The binder covers a mixed surface on the fatty-acid-CoA ligase of Mycobacterium tuberculosis: largely hydrophobic strands, neighbouring helices, and loops bearing charged side chains. All structures and binding effects here are model predictions, not experimental findings.

Target sequence: MLPGYEVRIDAAPGARAGTIKLRGDSVAAKAYVGGKKLDALDEEGFCDTHDLGFLVDDEIVILGRQDEVFIVHGENRFPYDIEFIIRGESEQHRTKVACFGVNERVVVVLESPLDSIIDKAEADRLRCQVVAATGLQLDELITVRRGAIPTTTSGKLKRRAVAQAYRDGTLPRLATHAWTADPDSAPKTTRSSLEGAH

The 85-residue starting minibinder, our first lead: MRLKKLTPEQIEGLRRAFRYYSLKGLETIVEVVKELKGIGPYALRQIDRIGERRERRRDELGWEFPSPEVVERVVRRIARIVESN

Modelled complex:
């Protein structure tokens, strides 16, 4: 199928990577935009996809989403890289995975079939793969039931909603693998017995 | 802070994919990697997939493919940039 759309990268002067903009009424353009047809078109008819990327020989390479970058240890991180690593180790390419940062901790939430959860050995392996590829250590990996990660009408993940459910303690967990404690939301270890440490 | 590095699998993937890129395309990738001071696994997988699609269509592409020596030089440049940051 011939492409029926035009791609432009809105980048800072001298940069090659920037915001991916699309123009055209094609199936491919609608797939990139998803449910964001309501976004304003610019004067030339281009739609902001909210993805960051670049062009190479007229092919798009996506780096991440403009509005879902998170900061951990003073560095910007793209959830797409971590989510890709986690999903790439799954037999199910349609598995929904959401990665986000909370209180300097990197949290991954993934859907799995009701009777299929990731055991400790697999969780440790995924953590090692993420460190090897990105230098970032996962702090927590959470399995939820299929359909528990909310999506837009176009099927795009609502990472902020997942992060909020995590913070609110309302995430419907099937399993949790934690390598660090969250001091703000983890009451499993009492601190009251530690009086003379000062 | 320790710099991450490309895995052997990622390096080999780039070697395979880059055989089917234009010289200008390879230059663009190097410049993007310099601009970003690295590159992530999601972008690398997309680069690999582009190479796979072009391999299937190699007789239809209208550009000169890079020599193995050029490919290796580009892969080493990218790996060095990644390791430096």
């Amino acid at each position: 199928m011939l492409p029926g759309y035009e791609v432009r990268i809105d980048a800072a002067p001298g940069a090659r990577a920037g915001t991916i903009k699309l123009r055209g009424d094609s199936v491919a353009a609608k797939a990139y935009v998803g449910g964001k047809k309501l976004d304003a078109l610019d004067e030339e008819g281009f739609c902001d996809t909210h993805d960051l990327g670049f062009l190479v020989d007229d092919e798009i390479v996506i780096l991440g989403r403009q509005d879902e970058v998170f900061i951990v240890h003073g560095e910007n991180r793209f959830p797409y890289d971590i989510e890709f690593i986690i999903r790439g180790e799954s037999e199910q390419h349609r598995t929904k995975v959401a990665c986000f940062g909370v209180n300097e901790r990197v949290v991954v939430v993934l859907e799995s079939p009701l009777d299929s959860i990731i055991d400790k050995a697999e969780a440790d392996r995924l953590r090692c793969q993420v460190v090897a590829a990105t230098g970032l250590q996962l702090d927590e990996l959470i399995t939820v039931r299929r359909g528990a990660i909310p999506t837009t009408t176009s099927g795009k993940l609502k990472r902020r909603a997942v992060a909020q459910a995590y913070r609110d303690g309302t995430l419907p967990r099937l399993a949790t693998h934690a390598w660090t404690a969250d001091p703000d939301s983890a009451p499993k270890t009492t601190r009251s017995s530690l009086e003379g440490a000062h | 802070m320790r710099l991450k590095k490309l895995t052997p699998e990622q390096i080999e993937g780039l070697r395979r994919a880059f055989r089917y890129y234009s010289l200008k395309g390879l230059e663009t990738i190097v410049e993007v990697v310099k601009e970003l001071k690295g590159i992530g696994p999601y972008a690398l997988r997309q680069i690999d997939r582009i190479g796979e699609r072009r391999e299937r269509r190699r007789d239809e592409l209208g550009w000169e493919f890079p020599s193995p020596e050029v490919v290796e030089r580009v892969v080493r440049r990218i790996a060095r940039i990644v390791e430096s940051n």

## Round 1

Problem: With Glu31Tyr/Arg54Tyr in the binder, is predicted binding tightened or loosened?

Solution: Greatly loosened, by the look of it. Binder Glu31, in helix 2, pairs with target Arg16, and binder Arg54, in helix 3, with target Asp57. Neutral tyrosines can form neither salt bridge, a possible reason why no reliable pose emerges.

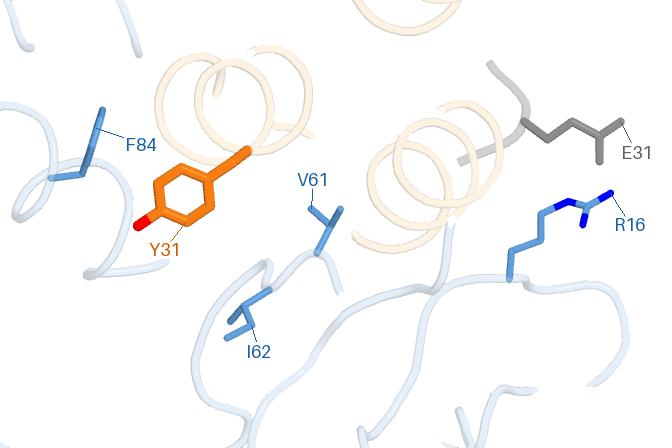
Glu31Tyr overlaid on the earlier pose near target Arg16, with the old side chain gray, the new orange and target residues blue. The close-ups each come from a single predicted structure, whose polar contacts are dashed; the description keeps to bonds found in a majority of the models.

## Round 2

Problem: Does Leu36Pro/Pro41Arg give better predicted affinity than the current lead has?

Solution: No, far poorer. Binder Leu36 rests on target Leu63, and binder Pro41 on target Asp81 and Ile85. Neither replacement holds a contact, and the pose shifts. Proline may disrupt helix 2, or arginine may fit poorly.

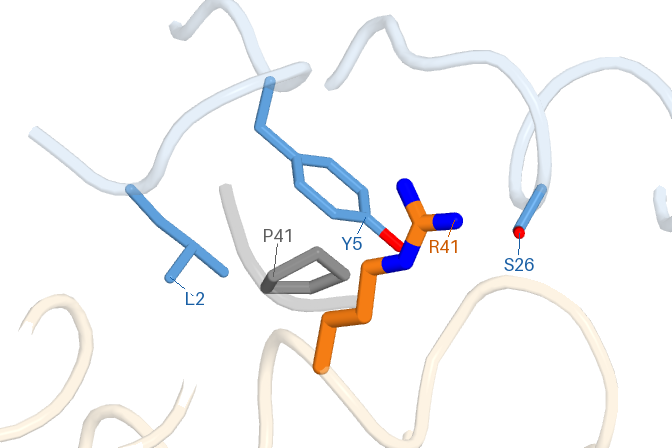
Pro41Arg with target Leu2, Tyr5 and Ser26, the old binder overlaid on the new pose.

## Round 3

Problem: Verdict on Met1Tyr/Ser22Asn/Gly25Trp?

Solution: Neutral, as modelled. The binder loop loses Ser22's hydrogen bonds to target Asp57, while Trp25 in helix 2 fills out against target Val56 and Asp57, perhaps compensating. Binder Tyr1 only grazes target Gln137. The lead stays.

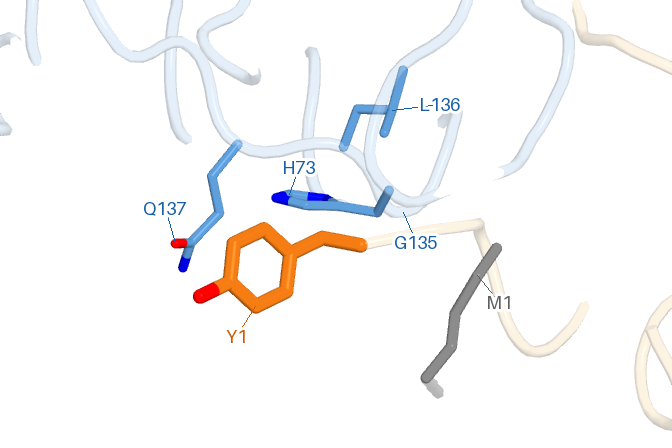
Met1Tyr near target Gly135 and Gln137, the old binder overlaid on the new pose.

## Round 4

Problem: Is Lys5Glu/Glu35Asp harmful or helpful to the predicted complex?

Solution: Roughly neutral, so neither is kept. Binder Glu35 hydrogen-bonds to the backbone of target Arg16 and Ala17; the shorter aspartate only brushes that loop. Binder position 5 stays unengaged, but Met1 gains packing on target Asp81 and Thr134, a possible offset.

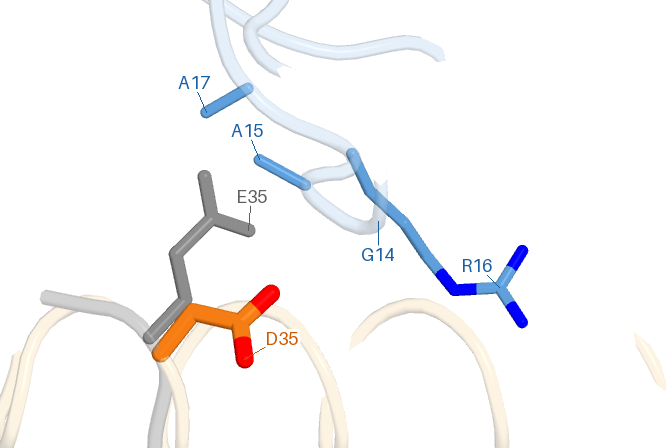
Glu35Asp beside target Ala15, Arg16 and Ala17.

## Round 5

Problem: Tell me if Tyr42Val/Arg54Lys compromises predicted binding.

Solution: No, it appears intact, and the lead is unchanged. Binder Val42, in helix 3, gives up tyrosine's contact with target Ile62 but still meets Tyr80, Asp81 and Phe84. Binder Lys54 loses arginine's hydrogen bonds to the target backbone yet keeps the Asp57 salt bridge. Preserving chemical character may suffice here.

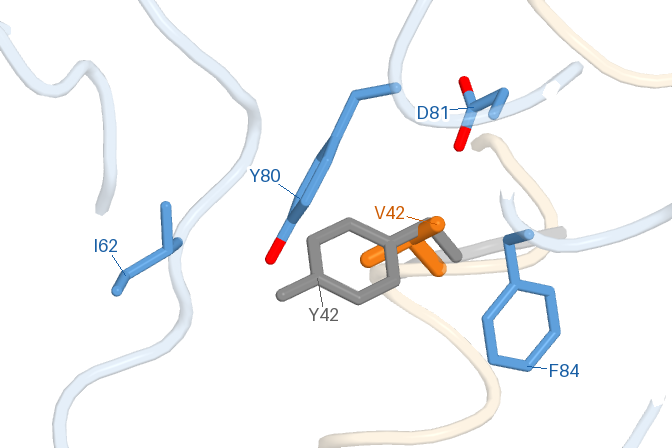
Tyr42Val among target Ile62, Tyr80, Asp81 and Phe84.

## Round 6

Problem: Does Tyr42Gln/Arg54Phe push the computed affinity up or down?

Solution: Sharply down, with no dependable pose. The binder now offers a polar amide to target Ile62, Tyr80 and Phe84, and a nonpolar ring to target Asp57. Either mismatch could be responsible.

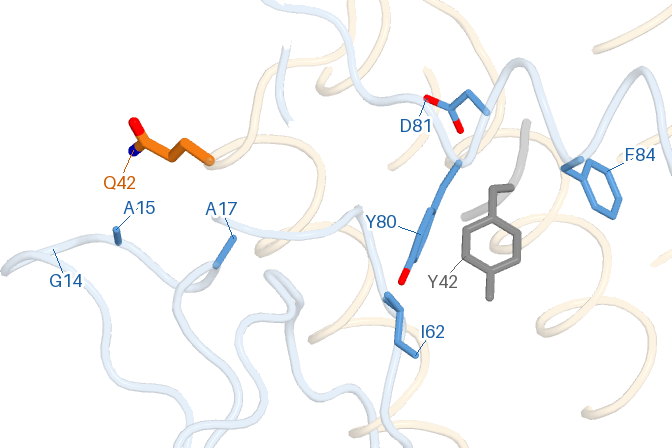
Tyr42Gln overlaid on the earlier pose near target Ile62, Tyr80 and Phe84.

## Round 7

Problem: With Tyr21Phe/Trp63Tyr, is modelled binding tightened or loosened?

Solution: Seemingly neither, so the lead stands. In the binder's loops, Phe21 covers target Val56 as tyrosine does, while the smaller Tyr63 scarcely reaches target Asp57. Binder Arg54 also loses its salt bridge, suggesting that this pairing is not indispensable.

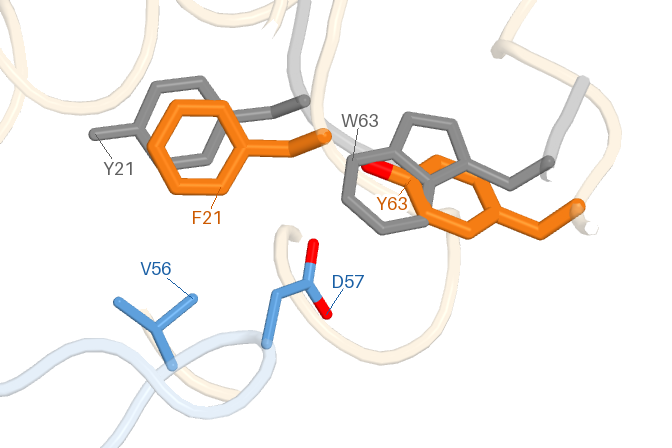
Tyr21Phe/Trp63Tyr beside target Val56 and Asp57.

## Round 8

Problem: Does Lys4Arg/Thr28Tyr give better predicted affinity than the current lead has?

Solution: Yes, better, and both edits carry forward. Binder Arg4 keeps lysine's contact with target Thr134, adds Gly135 and forms a backbone hydrogen bond with Ala133. Binder Met1 settles onto target Asp81, Ile82 and Thr134. In helix 2, Tyr28 replaces threonine against target Arg16, whose flat charged group can suit a ring. Either edit may contribute.

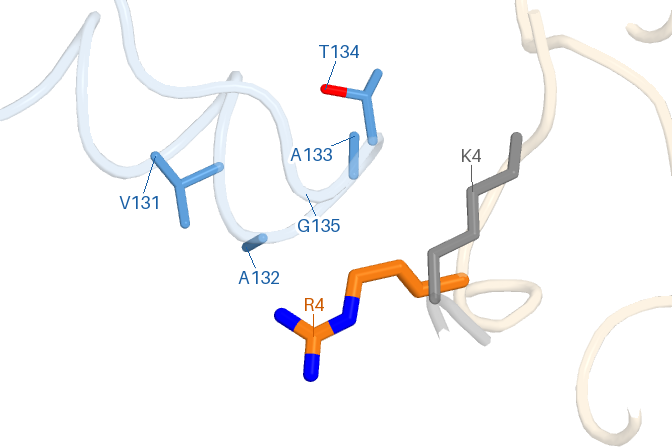
Lys4Arg beside target Ala133, Thr134 and Gly135.

## Round 9

Problem: Verdict on Arg4Lys/Tyr28Thr/Gly40Ser?

Solution: Predicted to be detrimental. Binder Ser40, in a loop, gains a hydrogen bond to target Asp81, and Thr28 one to target Arg16. But binder Lys4 hardly reaches target Thr134, and Met1 leaves target Asp81 and Ile82. Undoing the previous edits probably costs more than these bonds repay.

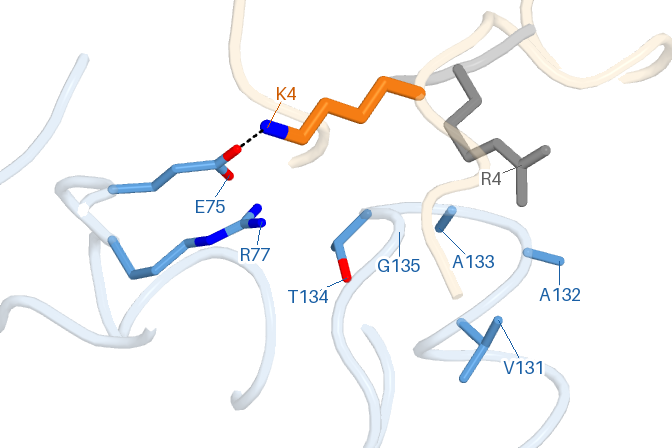
Arg4Lys near target Ala133, Thr134 and Gly135.

## Round 10

Problem: Is Met1Lys/Tyr28Phe/Ile50Tyr harmful or helpful to the predicted complex?

Solution: Helpful, and this becomes the current lead. Binder Phe28 reaches beyond target Arg16 to hydrophobic Phe54 and Val56. In helix 3, where isoleucine meets only target Glu59, Tyr50 also lies along Ile60 and Val61 and hydrogen-bonds to Ile60's backbone. Broader strand coverage plausibly outweighs the loss of binder Met1's packing and Arg4's backbone bond, though no edit is isolated.

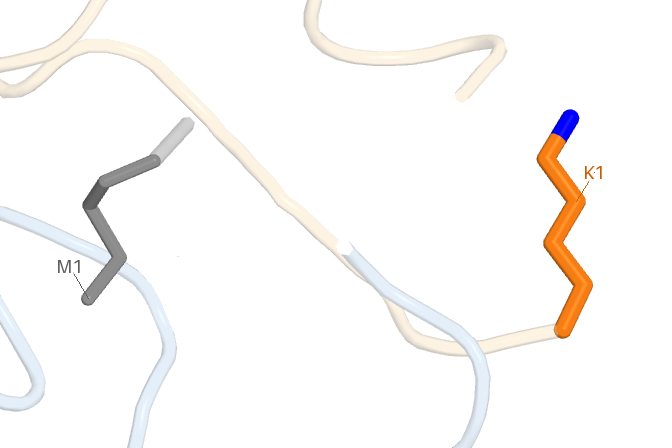
Met1Lys, the old binder overlaid on the new pose, with no target residue near enough to draw.

## Round 11

Problem: Tell me if Glu35Lys/Gly40Arg compromises predicted binding.

Solution: Yes, severely. Binder Lys35 loses glutamate's backbone hydrogen bonds and brings positive charge to target Arg16. Bulky binder Arg40 reaches target Leu63, Phe78 and Asp81, but its neighbour Pro41 leaves target Phe84 and Ile85. Repulsion and crowding are both plausible causes.

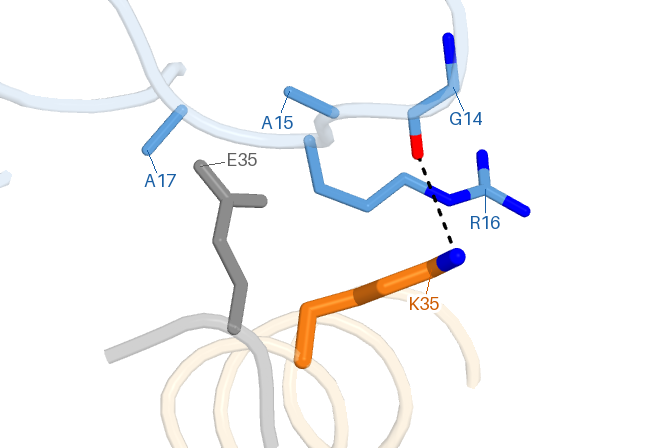
Glu35Lys beside target Ala15, Arg16 and Ala17.

## Round 12

Problem: Does Ser22Thr/Phe28Lys/Tyr42Arg push the computed affinity up or down?

Solution: Far down. Binder Thr22 preserves the hydrogen bonds to target Asp57. However, binder Lys28 abandons target Phe54 and Val56, and binder Arg42 abandons target Ile62 and Phe84. Exchanging rings for charges probably sacrifices hydrophobic burial.

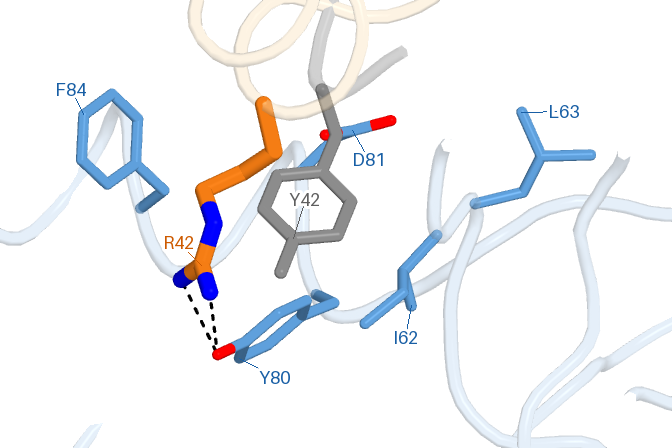
Tyr42Arg among target Ile62, Tyr80, Asp81 and Phe84.

## Round 13

Problem: With Glu31Leu/Gln46Gly/Arg49Tyr, is predicted binding tightened or loosened?

Solution: Much loosened, it seems, with no trustworthy pose. In the lead, Gln46 lies on target Val61 and Ile62 and hydrogen-bonds to the latter's backbone. Glycine lacks that side chain and may destabilize helix 3. The other edits remove binder charges near target Arg16 and Glu89, so the cause is uncertain.

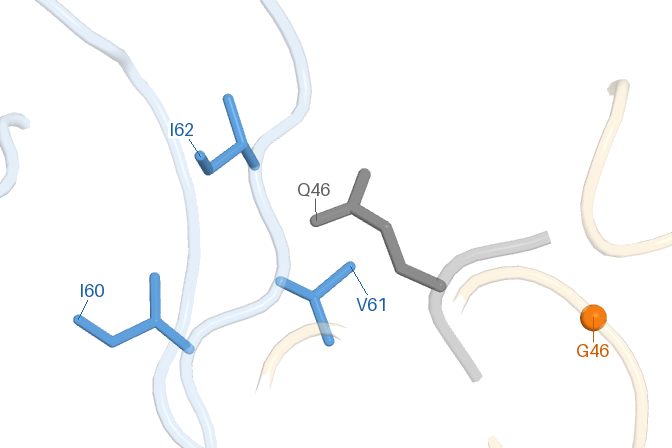
Gln46Gly overlaid on the earlier pose beside target Ile60, Val61 and Ile62.

## Round 14

Problem: Does Arg49Lys/Tyr50Thr give better predicted affinity than the current lead has?

Solution: No, much poorer, and the pose is unresolved. Binder Arg49 only skims target Glu89, and lysine conserves its charge. Suspicion falls on binder Thr50, shorter than tyrosine and more polar than the original isoleucine, which may cover the target strand poorly.

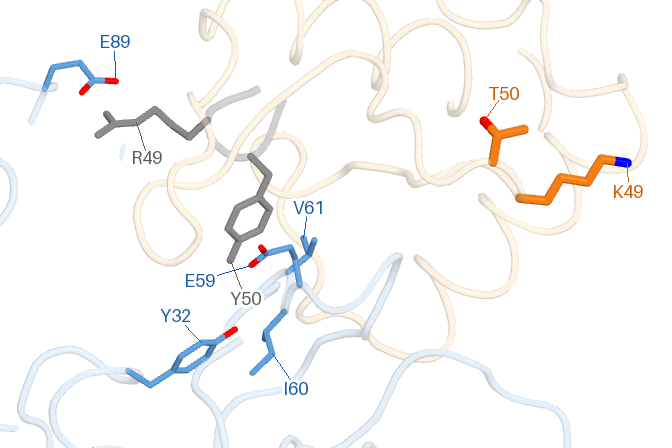
Arg49Lys/Tyr50Thr overlaid on the earlier pose near target Glu59, Ile60, Val61 and Glu89.

## Round 15

Problem: Verdict on Glu31Asp/Pro41His/Tyr50Asn?

Solution: Strongly detrimental in the model, which finds no convincing pose. The lead's compact Pro41 nestles among target Asp81, Phe84, Ile85, Ala133 and Thr134, where histidine may not fit. The binder also loses its ring at 50 and shortens its reach toward target Arg16. These effects cannot be separated.

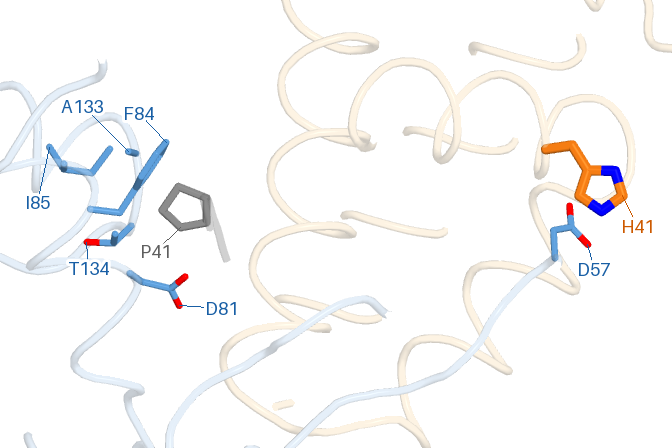
Pro41His overlaid on the earlier pose among target Asp81, Phe84, Ile85, Ala133 and Thr134.

## Round 16

Problem: Is Val32Glu/Tyr42Arg/Arg54Phe harmful or helpful to the predicted complex?

Solution: Very harmful, again without a credible pose. Binder Val32 sits against target Arg16 and Phe54, where glutamate might pair with the arginine but risks burying a charge. The other two edits repeat substitutions from earlier losing combinations, so none can be singled out.

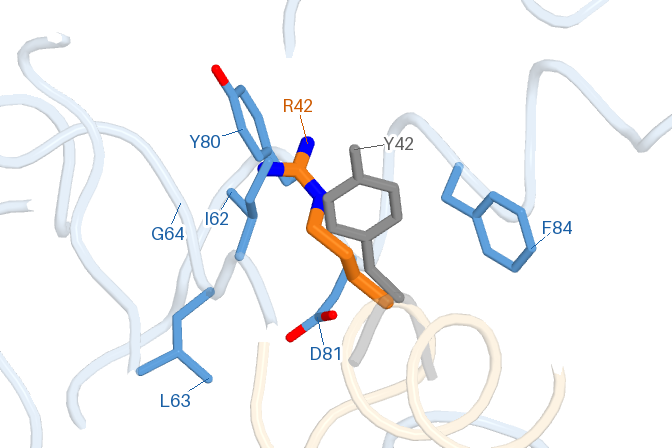
Tyr42Arg overlaid on the earlier pose near target Ile62, Tyr80 and Phe84.

## What this target wants

The best design overall comes from round 10 and carries Met1Lys/Lys4Arg/Thr28Phe/Ile50Tyr relative to the start. Its interface is confidently modelled and its predicted binding is better.

Final sequence: KRLRKLTPEQIEGLRRAFRYYSLKGLEFIVEVVKELKGIGPYALRQIDRYGERRERRRDELGWEFPSPEVVERVVRRIARIVESN

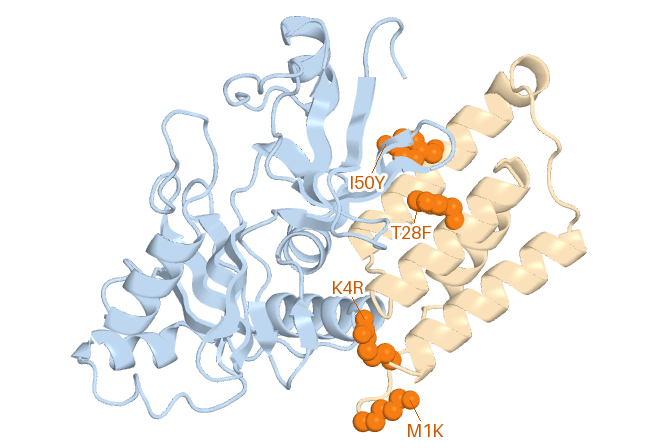
The final complex, with the target pale blue, the binder pale orange and changed side chains as orange spheres.

The predictions favor broad coverage of the target's strands: binder Phe28 and Val32 over target Arg16 and Phe54, binder Leu36 on target Leu63, and binder Tyr50 and Gln46 along target residues 59 to 62, both bonding to backbone. Against the target's helices, they favor compact proline at binder position 41 and tyrosine or valine at 42. At the edges, they favor an acid at 35 near target Arg16, and arginine or lysine at 54 near target Asp57.

The predictions argue against charges at binder positions 28, 32 and 42, proline at 36, bulk at 40 or 41, glycine at 46, small polar residues at 50 and aromatics at 54. Every round combines edits, so each of these preferences remains an inference.